An arginine on one strand of the target, an EAL domain-containing protein, stood out in a site otherwise rich in hydrophobic side chains and accessible backbone. The binder was a nanobody, numbered here sequentially rather than by an antibody scheme. Every structure and outcome below was computed, with changes in binding reflecting a model's assessment of each interface rather than measurement.

Target: MPTLPVCRACRDGQDFPTAITMAFQPIVDVATRRIYAGEALVRGVDGASAASILGAVDERNRYAFDQACRIKAIECAAAIALPALLSINFMPNAVYNPEHCLRATLEATEHYQWPLHSIIFEVSEQEHMADPAHLLGILRAYQARGLKTAIDDFGAGYAGLGLLADFQPDLLKLDIALVRGIHTDRSRQAIVRHVTGMCEELGIAVIAEGIEEADEYRTLRDLGIHLQQGYLFARPQLRALPPVHWPD

Starting nanobody: QVQLQESGGGLVQPGGSLRLSCAASGFTSSIHEIGWFRQAPGKEREFVAASRWGIDNPNYADSVKGRFTISTDNAKNTVYLQMNSLNSGDTAVYYCAALTNLARLSVLSSGYDYWGQGTQVTVSS

Folding the sequences together gives this model.
């Protein structure tokens, strides 16, 4: 079955029918007790969940949705004067031509006076498995423009090391499966220790996500992971950066 | 490559103020943090202050909190260190440094890839 180029749908696609806004969840630096980044998470303007909003996305409005999310994330980050990097999730299958699809993003950064080099675009490792050449092409183009790139959910699939051999993102987010219960799991501790060492050699910053227990936080900190995210520190907050709970 | 050039050092009386500047050039889009370190004679280089490049997110050594302010001018690719209420313990060569590796800690000199030549600050009566 032929697939339409993602960006050709851009010109003939439909507007996204639902008004959106962003919630922010902090990614924290536990070594300096500073907020490292705010991850923008799509919501309805009345608080509708990400799942509800994503349920309205289809192949005809996917480009408009992805572009709306990028623009809204920048608008909201500027409005709250986010004192951190801005992390934006994007959909590779909404990107026809990486440079053309960035035009509205670049215009938004200028309009809202948000620094381009303070944006992280993140995408799941599983998107690499779906179309490796397309994803890597996008990530390389974004990195060449000075945007930061992140691979999310690392360790949830089977192709992770091959991905890192082919492309070094600026950041790598460890999947919850590697993080949950790590304080009592010597195998996961060994794996995470060596992944962290590998990333350090490659110039990749490691983020541990999904942290809900203080012992998980302490174990990851002791393994050298200073960038952490999870309900232990803060839950996402609509149109705001929530206060952070510092467990120590 | 990133090049850093400090200016604004000099002699100042106790209680006085100075503003140091650091102009960045070259591949400045690679900078994630920019910071100030200082080294007094016979002492180890120590962290003074750092901030995110392009975003106001400062971090200060305890010895300078409330007296020093780091700020940036993104249009000029310049970072400043406003030093108030100076005392003799602040006498040192001050270095501007750029951190380009996101995995490194901004409070450790070993995390910084690019360094300026330094500017002397002397506090004397």
């Amino acid at each position: 079955m032929p697939t339409l180029p993602v960006c050709r749908a851009c010109r003939d696609g439909q507007d996204f029918p639902t008004a959106i806004t962003m919630a922010f969840q902090p990614i924290v630096d536990v070594a300096t007790r500073r907020i490292y980044a705010g991850e923008a998470l799509v919501r309805g303007v009345d608080g509708a969940s990400a799942a509800s909003i994503l349920g309205a996305v289809d192949e005809r409005n996917r480009y408009a949705f992805d572009q709306a999310c990028r623009i809204k994330a920048i608008e909201c980050a500027a409005a709250i004067a986010l004192p951190a990097l801005l992390s934006i999730n994007f959909m590779p299958n909404a990107v026809y031509n990486p440079e053309h699809c960035l035009r509205a993003t670049l215009e938004a950064t200028e309009h809202y006076q948000w620094p381009l080099h303070s944006i992280i675009f993140e995408v799941s490792e599983q998107e690499h498995m779906a179309d490796p050449a397309h994803l890597l092409g996008i990530l390389r183009a974004y990195q060449a423009r000075g945007l930061k790139t992140a691979i999310d959910d690392f360790g949830a699939g089977y192709a992770g090391l091959g991905l890192l051999a082919d492309f070094q993102p600026d950041l790598l987010k460890l999947d919850i499966a590697l993080v949950r219960g790590i304080h009592t799991d010597r195998s996961r501790q060994a794996i995470v220790r060596h992944v962290t060492g590998m990333c350090e050699e490659l110039g990749i910053a490691v983020i541990a996500e999904g942290i809900e227990e203080a012992d998980e936080y302490r174990t990851l900190r002791d393994l050298g992971i200073h960038l952490q995210q999870g309900y232990l520190f803060a839950r996402p907050q609509l149109r705001a950066l929530p206060p952070v709970h510092w467990p120590d | 490559q990133v090049q850093l050039q400090e200016s604004g050092g000099g002699l100042v009386q106790p209680g006085g103020s100075l503003r140091l500047s650091c102009a960045a050039s070259g591949f400045t889009s690679s900078i994630h943090e920019i910071g100030w370190f200082r080294q007094a004679p016979g002492k180890e280089r120590e962290f003074v202050a750092a901030s995110r490049w392009g975003i106001d997110n400062p971090n200060y050594a305890d010895s300078v909190k409330g007296r020093f302010t780091i700020s940036t001018d993104n249009a000029k690719n310049t970072v400043y260190l406003q030093m108030n209420s100076l005392n003799s313990g602040d006498t040192a060569v001050y270095y501007c440094a750029a951190l380009t590796n996101l995995a490194r800690l901004s409070v450790l000199s070993s995390g910084y890839d690019y360094w300026g030549q330094g500017t002397q600050v002397t506090v004397s009566s």

## Round 1: positions 59 and 102

Asparagine 59 to leucine in CDR2 was paired with leucine 102 to proline in CDR3. Asn59 had rested against the target's Arg34, and Leu102 against its Lys148, Asp170 and Leu171. The pair outperformed the start by a wide margin in silico and became the incumbent.

Leu59 covered the target's Thr32 as well as Arg34, while Pro102 only grazed Tyr36, Asp170 and Ala205. Better nonpolar packing or a stiffer CDR3 could have been responsible, but neither mutation was tested alone.

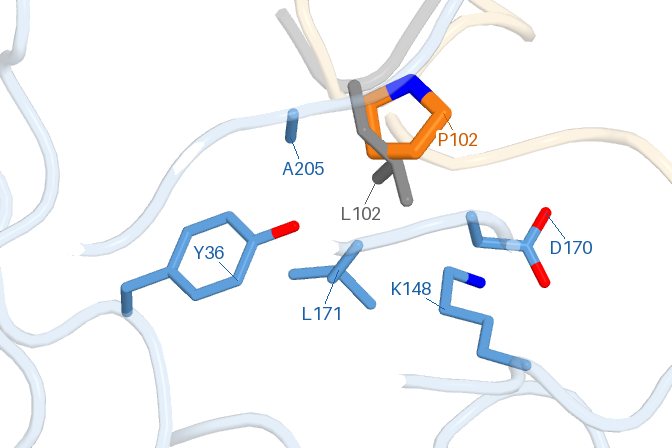
Leucine 102 to proline, with the old side chain gray, the new one orange, and target residues including Tyr36, Lys148 and Ala205 blue. These views use one predicted model apiece and draw its polar contacts as dashes; the text follows the consensus of the predictions, so the two can differ.

## Round 2: position 57

Asparagine 57 to serine changed a CDR2 residue that hydrogen-bonded to the target's Arg34 through its own backbone, and to the backbone of Ile35 and Pro83. In silico it underperformed, so the incumbent stayed.

Ser57 kept only the Arg34 bond. Serine was probably too short to bridge the other two sites.

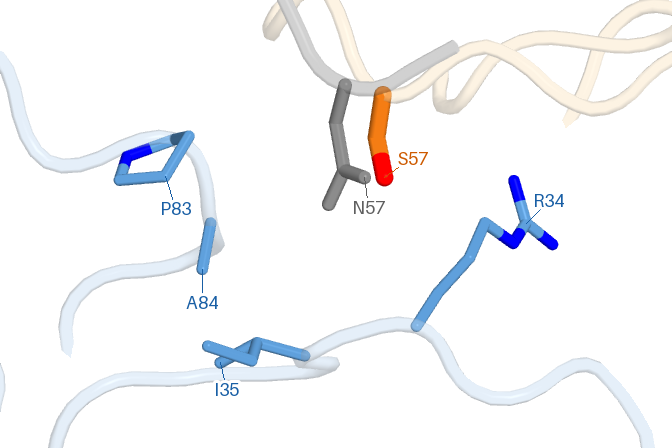
Asparagine 57 to serine near the target's Arg34, Ile35 and Pro83.

## Round 3: positions 55 and 57

Isoleucine 55 to phenylalanine came with asparagine 57 to glutamine. Ile55 had lain on the target's Pro83, Ala84, Trp114 and Ser118, next to Asn57's hydrogen bonds. This variant outperformed the incumbent in silico and replaced it.

Phe55 packed on the target's Pro83, Ala84 and Leu85, and Gln57 preserved the bonds that serine had lost. An amide seemed to suit position 57, though the gain could not be assigned to either mutation.

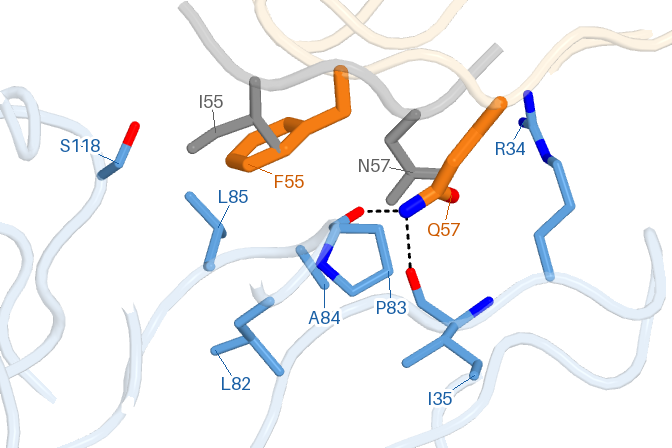
Isoleucine 55 to phenylalanine and asparagine 57 to glutamine beside the target's Arg34, Ile35, Pro83 and Leu85.

## Round 4: positions 59 and 103

Leucine 59 to isoleucine was combined with alanine 103 to leucine. Leu59 had covered the target's Thr32 and Arg34, while Ala103 in CDR3 touched Ala205 and made a backbone hydrogen bond to His226. The combination underperformed badly in silico and was dropped.

No reliable pose emerged. Crowding at 103 or altered branching at 59 were both plausible causes.

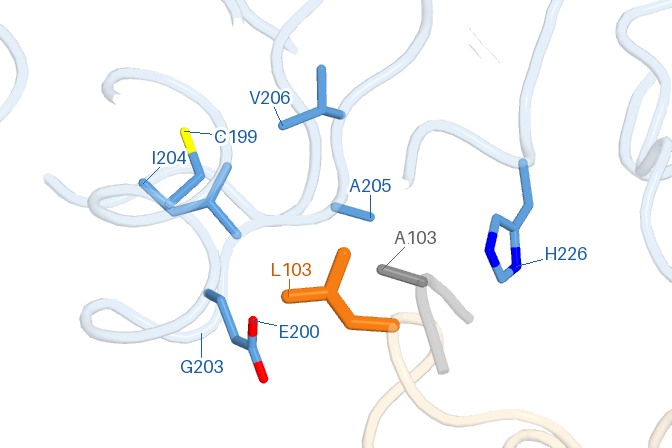
Alanine 103 to leucine near the target's Ala205 and His226.

## Round 5: position 52

Arginine 52 to glutamate reversed a CDR2 charge. Arg52 had packed on the target's Tyr36 and hydrogen-bonded to the backbone of Ile35 and Tyr36. The mutant fell away sharply, underperforming the incumbent in silico.

The model could not place it with confidence. Despite the target's nearby Arg34, a short acid may have been a poor match for backbone carbonyls and an aromatic ring.

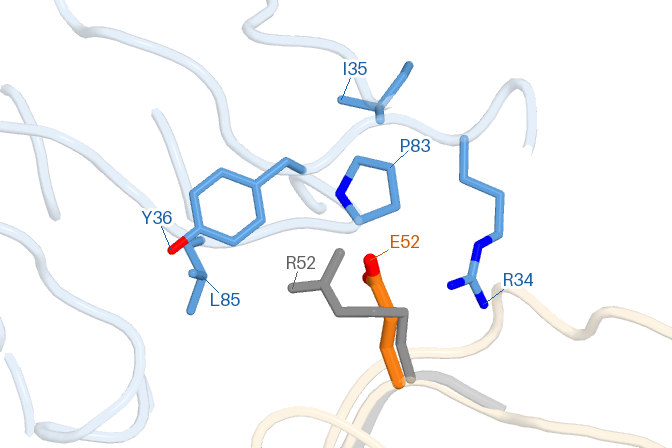
Arginine 52 to glutamate beside the target's Arg34, Ile35 and Tyr36.

## Round 6: positions 52 and 103

Arginine 52 to tryptophan and alanine 103 to isoleucine altered the residues meeting the target's Ile35 and Tyr36, and its Ala205 and His226, respectively. Together they heavily underperformed in silico and were discarded.

With no trustworthy pose to inspect, excess bulk at either position was only a guess.

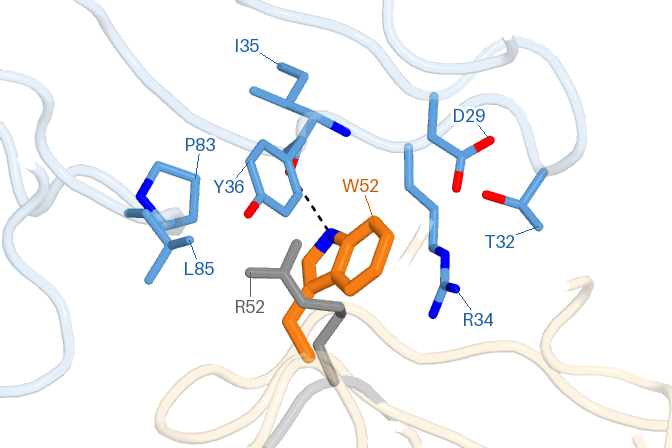
Arginine 52 to tryptophan near the target's Arg34, Ile35 and Tyr36.

## Round 7: position 102

Proline 102 to threonine replaced a residue that by now sat against the target's Tyr36, Ala205 and Leu227, with a backbone hydrogen bond to His226. In silico, threonine underperformed proline by a long way, and proline stayed.

The binder shifted, leaving Thr102 just brushing Tyr36 and Ala205. Proline's compact ring had probably both fitted this patch and held the loop in shape.

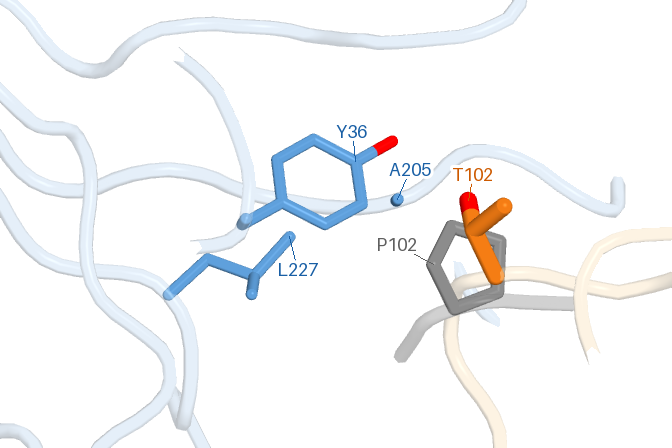
Proline 102 to threonine among the target's Tyr36, Ala205 and Leu227.

## Round 8: positions 33 and 59

Glutamate 33 to glycine in CDR1 accompanied leucine 59 to valine. Glu33 had formed a salt bridge with the target's Arg34, and Leu59 had packed on that same arginine and Thr32. The result greatly underperformed in silico and was set aside.

Its placement was uncertain. Removing Arg34's charge partner while shortening its nonpolar neighbor may have cost too much, though the two effects were not separated.

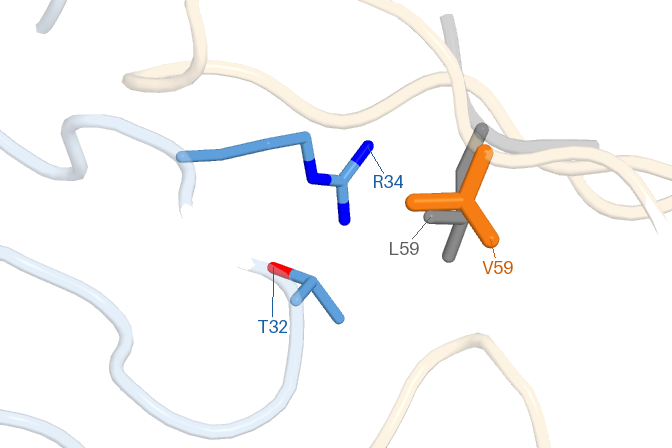
Leucine 59 to valine, overlaid on the earlier pose beside the target's Thr32 and Arg34.

## Round 9: position 52

Arginine 52 to tyrosine again exchanged the side chain bonded to the backbone of the target's Ile35 and Tyr36. Tyrosine outperformed arginine in silico and was carried forward.

Tyr52 packed on the target's Arg34 and Tyr36, and the binder's Phe55 gained contact with Trp114 and Ser118. A neutral ring likely suited Arg34 better than another positive charge, while supplying a packing surface that glutamate lacked.

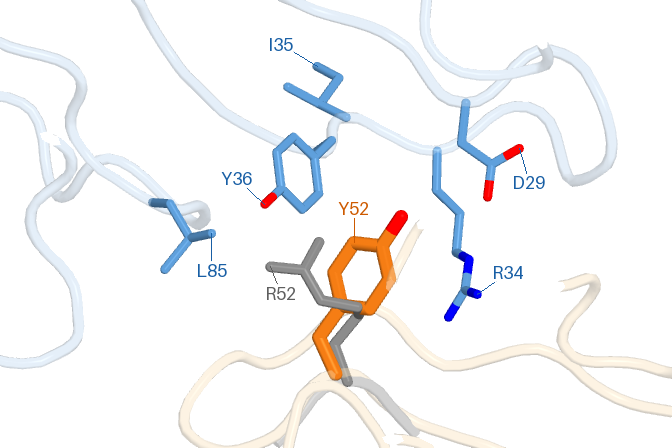
Arginine 52 to tyrosine next to the target's Arg34 and Tyr36.

## Round 10: positions 29, 54 and 56

Serine 29 to histidine in CDR1 joined glycine 54 to phenylalanine and aspartate 56 to asparagine in CDR2. Ser29 had touched the target's His117, while the other two made no lasting contact. The trio became the incumbent after outperforming the previous one in silico.

His29 reached the target's Gly146 as well as His117, and Phe54 lay across Leu85, Pro115, His117 and Ser118. Asn56 remained unengaged. Covering more surface was a likely benefit, but the individual contributions were unknown.

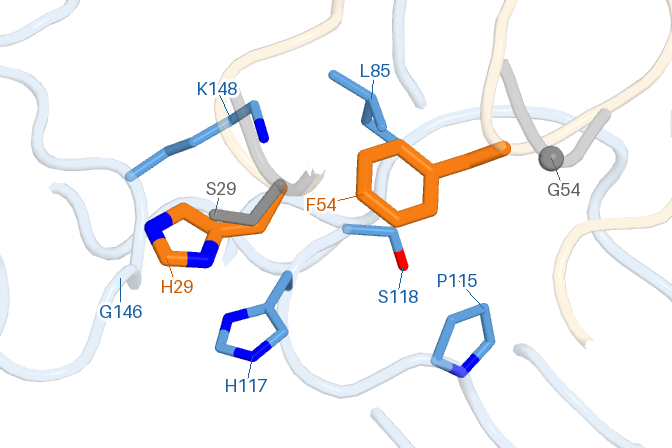
Glycine 54 to phenylalanine and serine 29 to histidine near the target's Leu85, Pro115, His117 and Gly146.

## Round 11: position 55

Phenylalanine 55 to leucine replaced a ring spanning the target's Pro83, Ala84, Leu85, Trp114, Pro115 and Ser118. Leucine underperformed in silico and was not kept.

Leu55 touched only Pro83, and the neighboring Phe54 lost the target's Ser118. This broad patch apparently needed a ring's surface area as well as hydrophobicity.

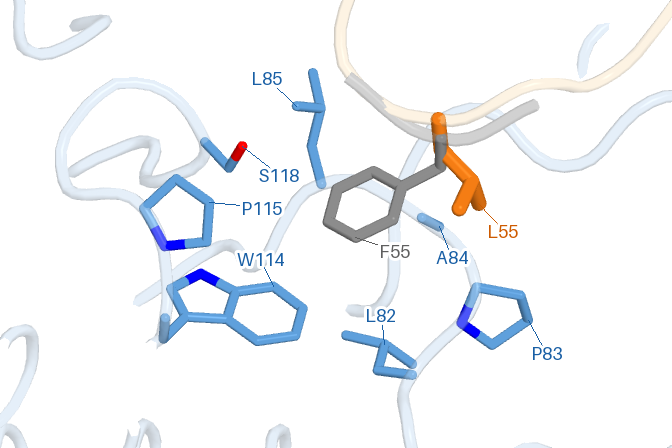
Phenylalanine 55 to leucine against the target's Pro83, Leu85 and Trp114.

## Round 12: positions 32 and 33

Histidine 32 to glycine and glutamate 33 to aspartate shortened adjacent CDR1 residues. His32 had leaned on the target's Tyr36, and Glu33 had paired with Arg34. The incumbent held, as this variant underperformed severely in silico.

The pose moved, Gly32 had no stable contact, and Asp33 merely skimmed the target's Lys72. Keeping the charge did not preserve the salt bridge, perhaps because aspartate lacked reach or because His32's support was gone.

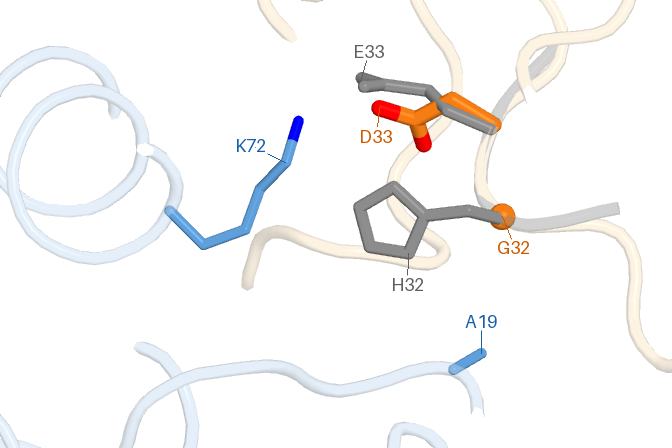
Glutamate 33 to aspartate and histidine 32 to glycine, with the old binder overlaid on the new pose near the target's Ala19 and Lys72.

## Round 13: positions 29 and 102

Histidine 29 to serine, a reversion, came with proline 102 to tryptophan. His29 had touched the target's His117 and Gly146, and Pro102 its Tyr36, Ala205, His226 and Leu227. In silico the pair markedly underperformed and was dropped.

Ser29 retained only His117. Trp102 packed on the target's Tyr36, Leu85, Lys148 and Leu171, but both it and Ala103 lacked the backbone bonds to His226. The large ring may have pulled CDR3 off that anchor, although the reversion could also have contributed.

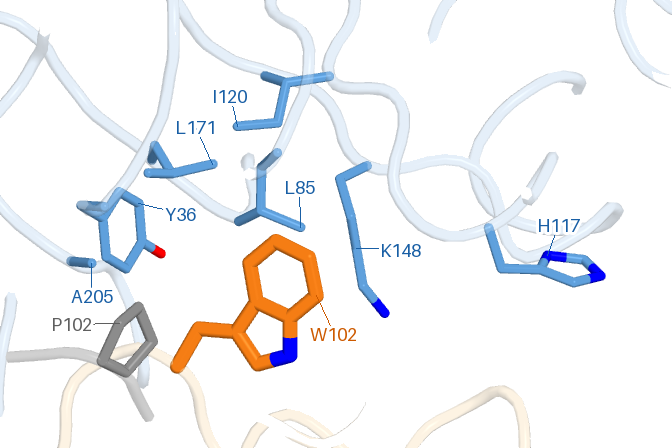
Proline 102 to tryptophan among the target's Tyr36, Leu85, Lys148 and Leu171.

## Round 14: positions 52, 102 and 103

Tyrosine 52 to phenylalanine, proline 102 to glutamine and alanine 103 to valine came together. Tyr52 had rested on the target's Arg34, and the CDR3 pair on Ala205, both bonding to His226. The variant underperformed drastically in silico and was rejected.

No dependable pose was found. Disrupting CDR3 would fit earlier rounds, but a role for the missing tyrosine hydroxyl could not be excluded.

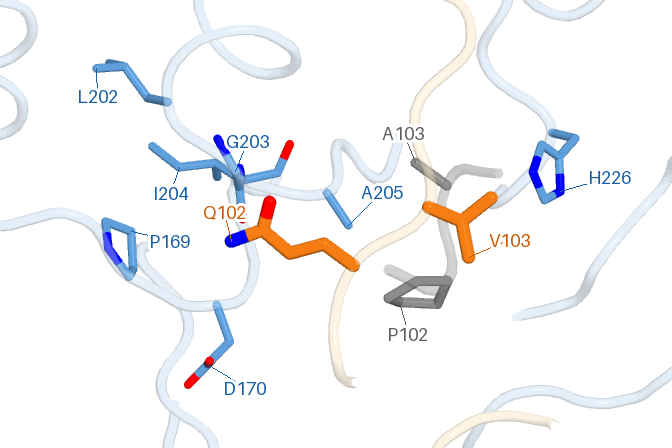
Proline 102 to glutamine and alanine 103 to valine, overlaid on the earlier pose near the target's Ala205 and His226.

## What the predictions favored

The round 10 design was the overall best, far outperforming the start in silico with a confidently modelled interface.

Final nanobody: QVQLQESGGGLVQPGGSLRLSCAASGFTHSIHEIGWFRQAPGKEREFVAASYWFFNQPLYADSVKGRFTISTDNAKNTVYLQMNSLNSGDTAVYYCAALTNPARLSVLSSGYDYWGQGTQVTVSS

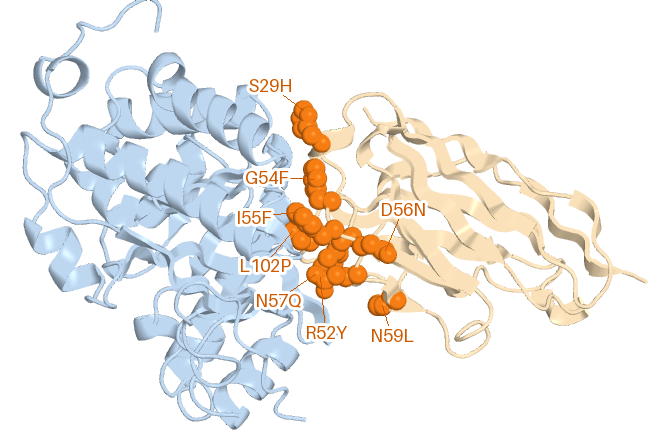
The final complex, with the target pale blue, the binder pale orange and side chains that differ from the start as orange spheres.

The predictions favored surrounding the target's Arg34 with the binder's Glu33 for charge, Tyr52 and Leu59 for packing, and Ser106 for a hydrogen bond. An amide at binder position 57 reached the backbone of the target's Ile35 and Pro83. Aromatic rings at 54 and 55 covered the patch around the target's Leu85, Trp114 and Pro115, flanked by the binder's His29 on His117. In CDR3, compact Pro102 and Ala103 sat on the target's Ala205 and offered their backbone to His226.

The model disfavored serine at binder position 57, leucine at 55, glutamate at 52 and threonine at 102. Other replacements of Pro102, enlarging Ala103, shortening Glu33 and beta-branching at 59 also accompanied large predicted losses, but only in combination with other mutations, so those warnings were less certain.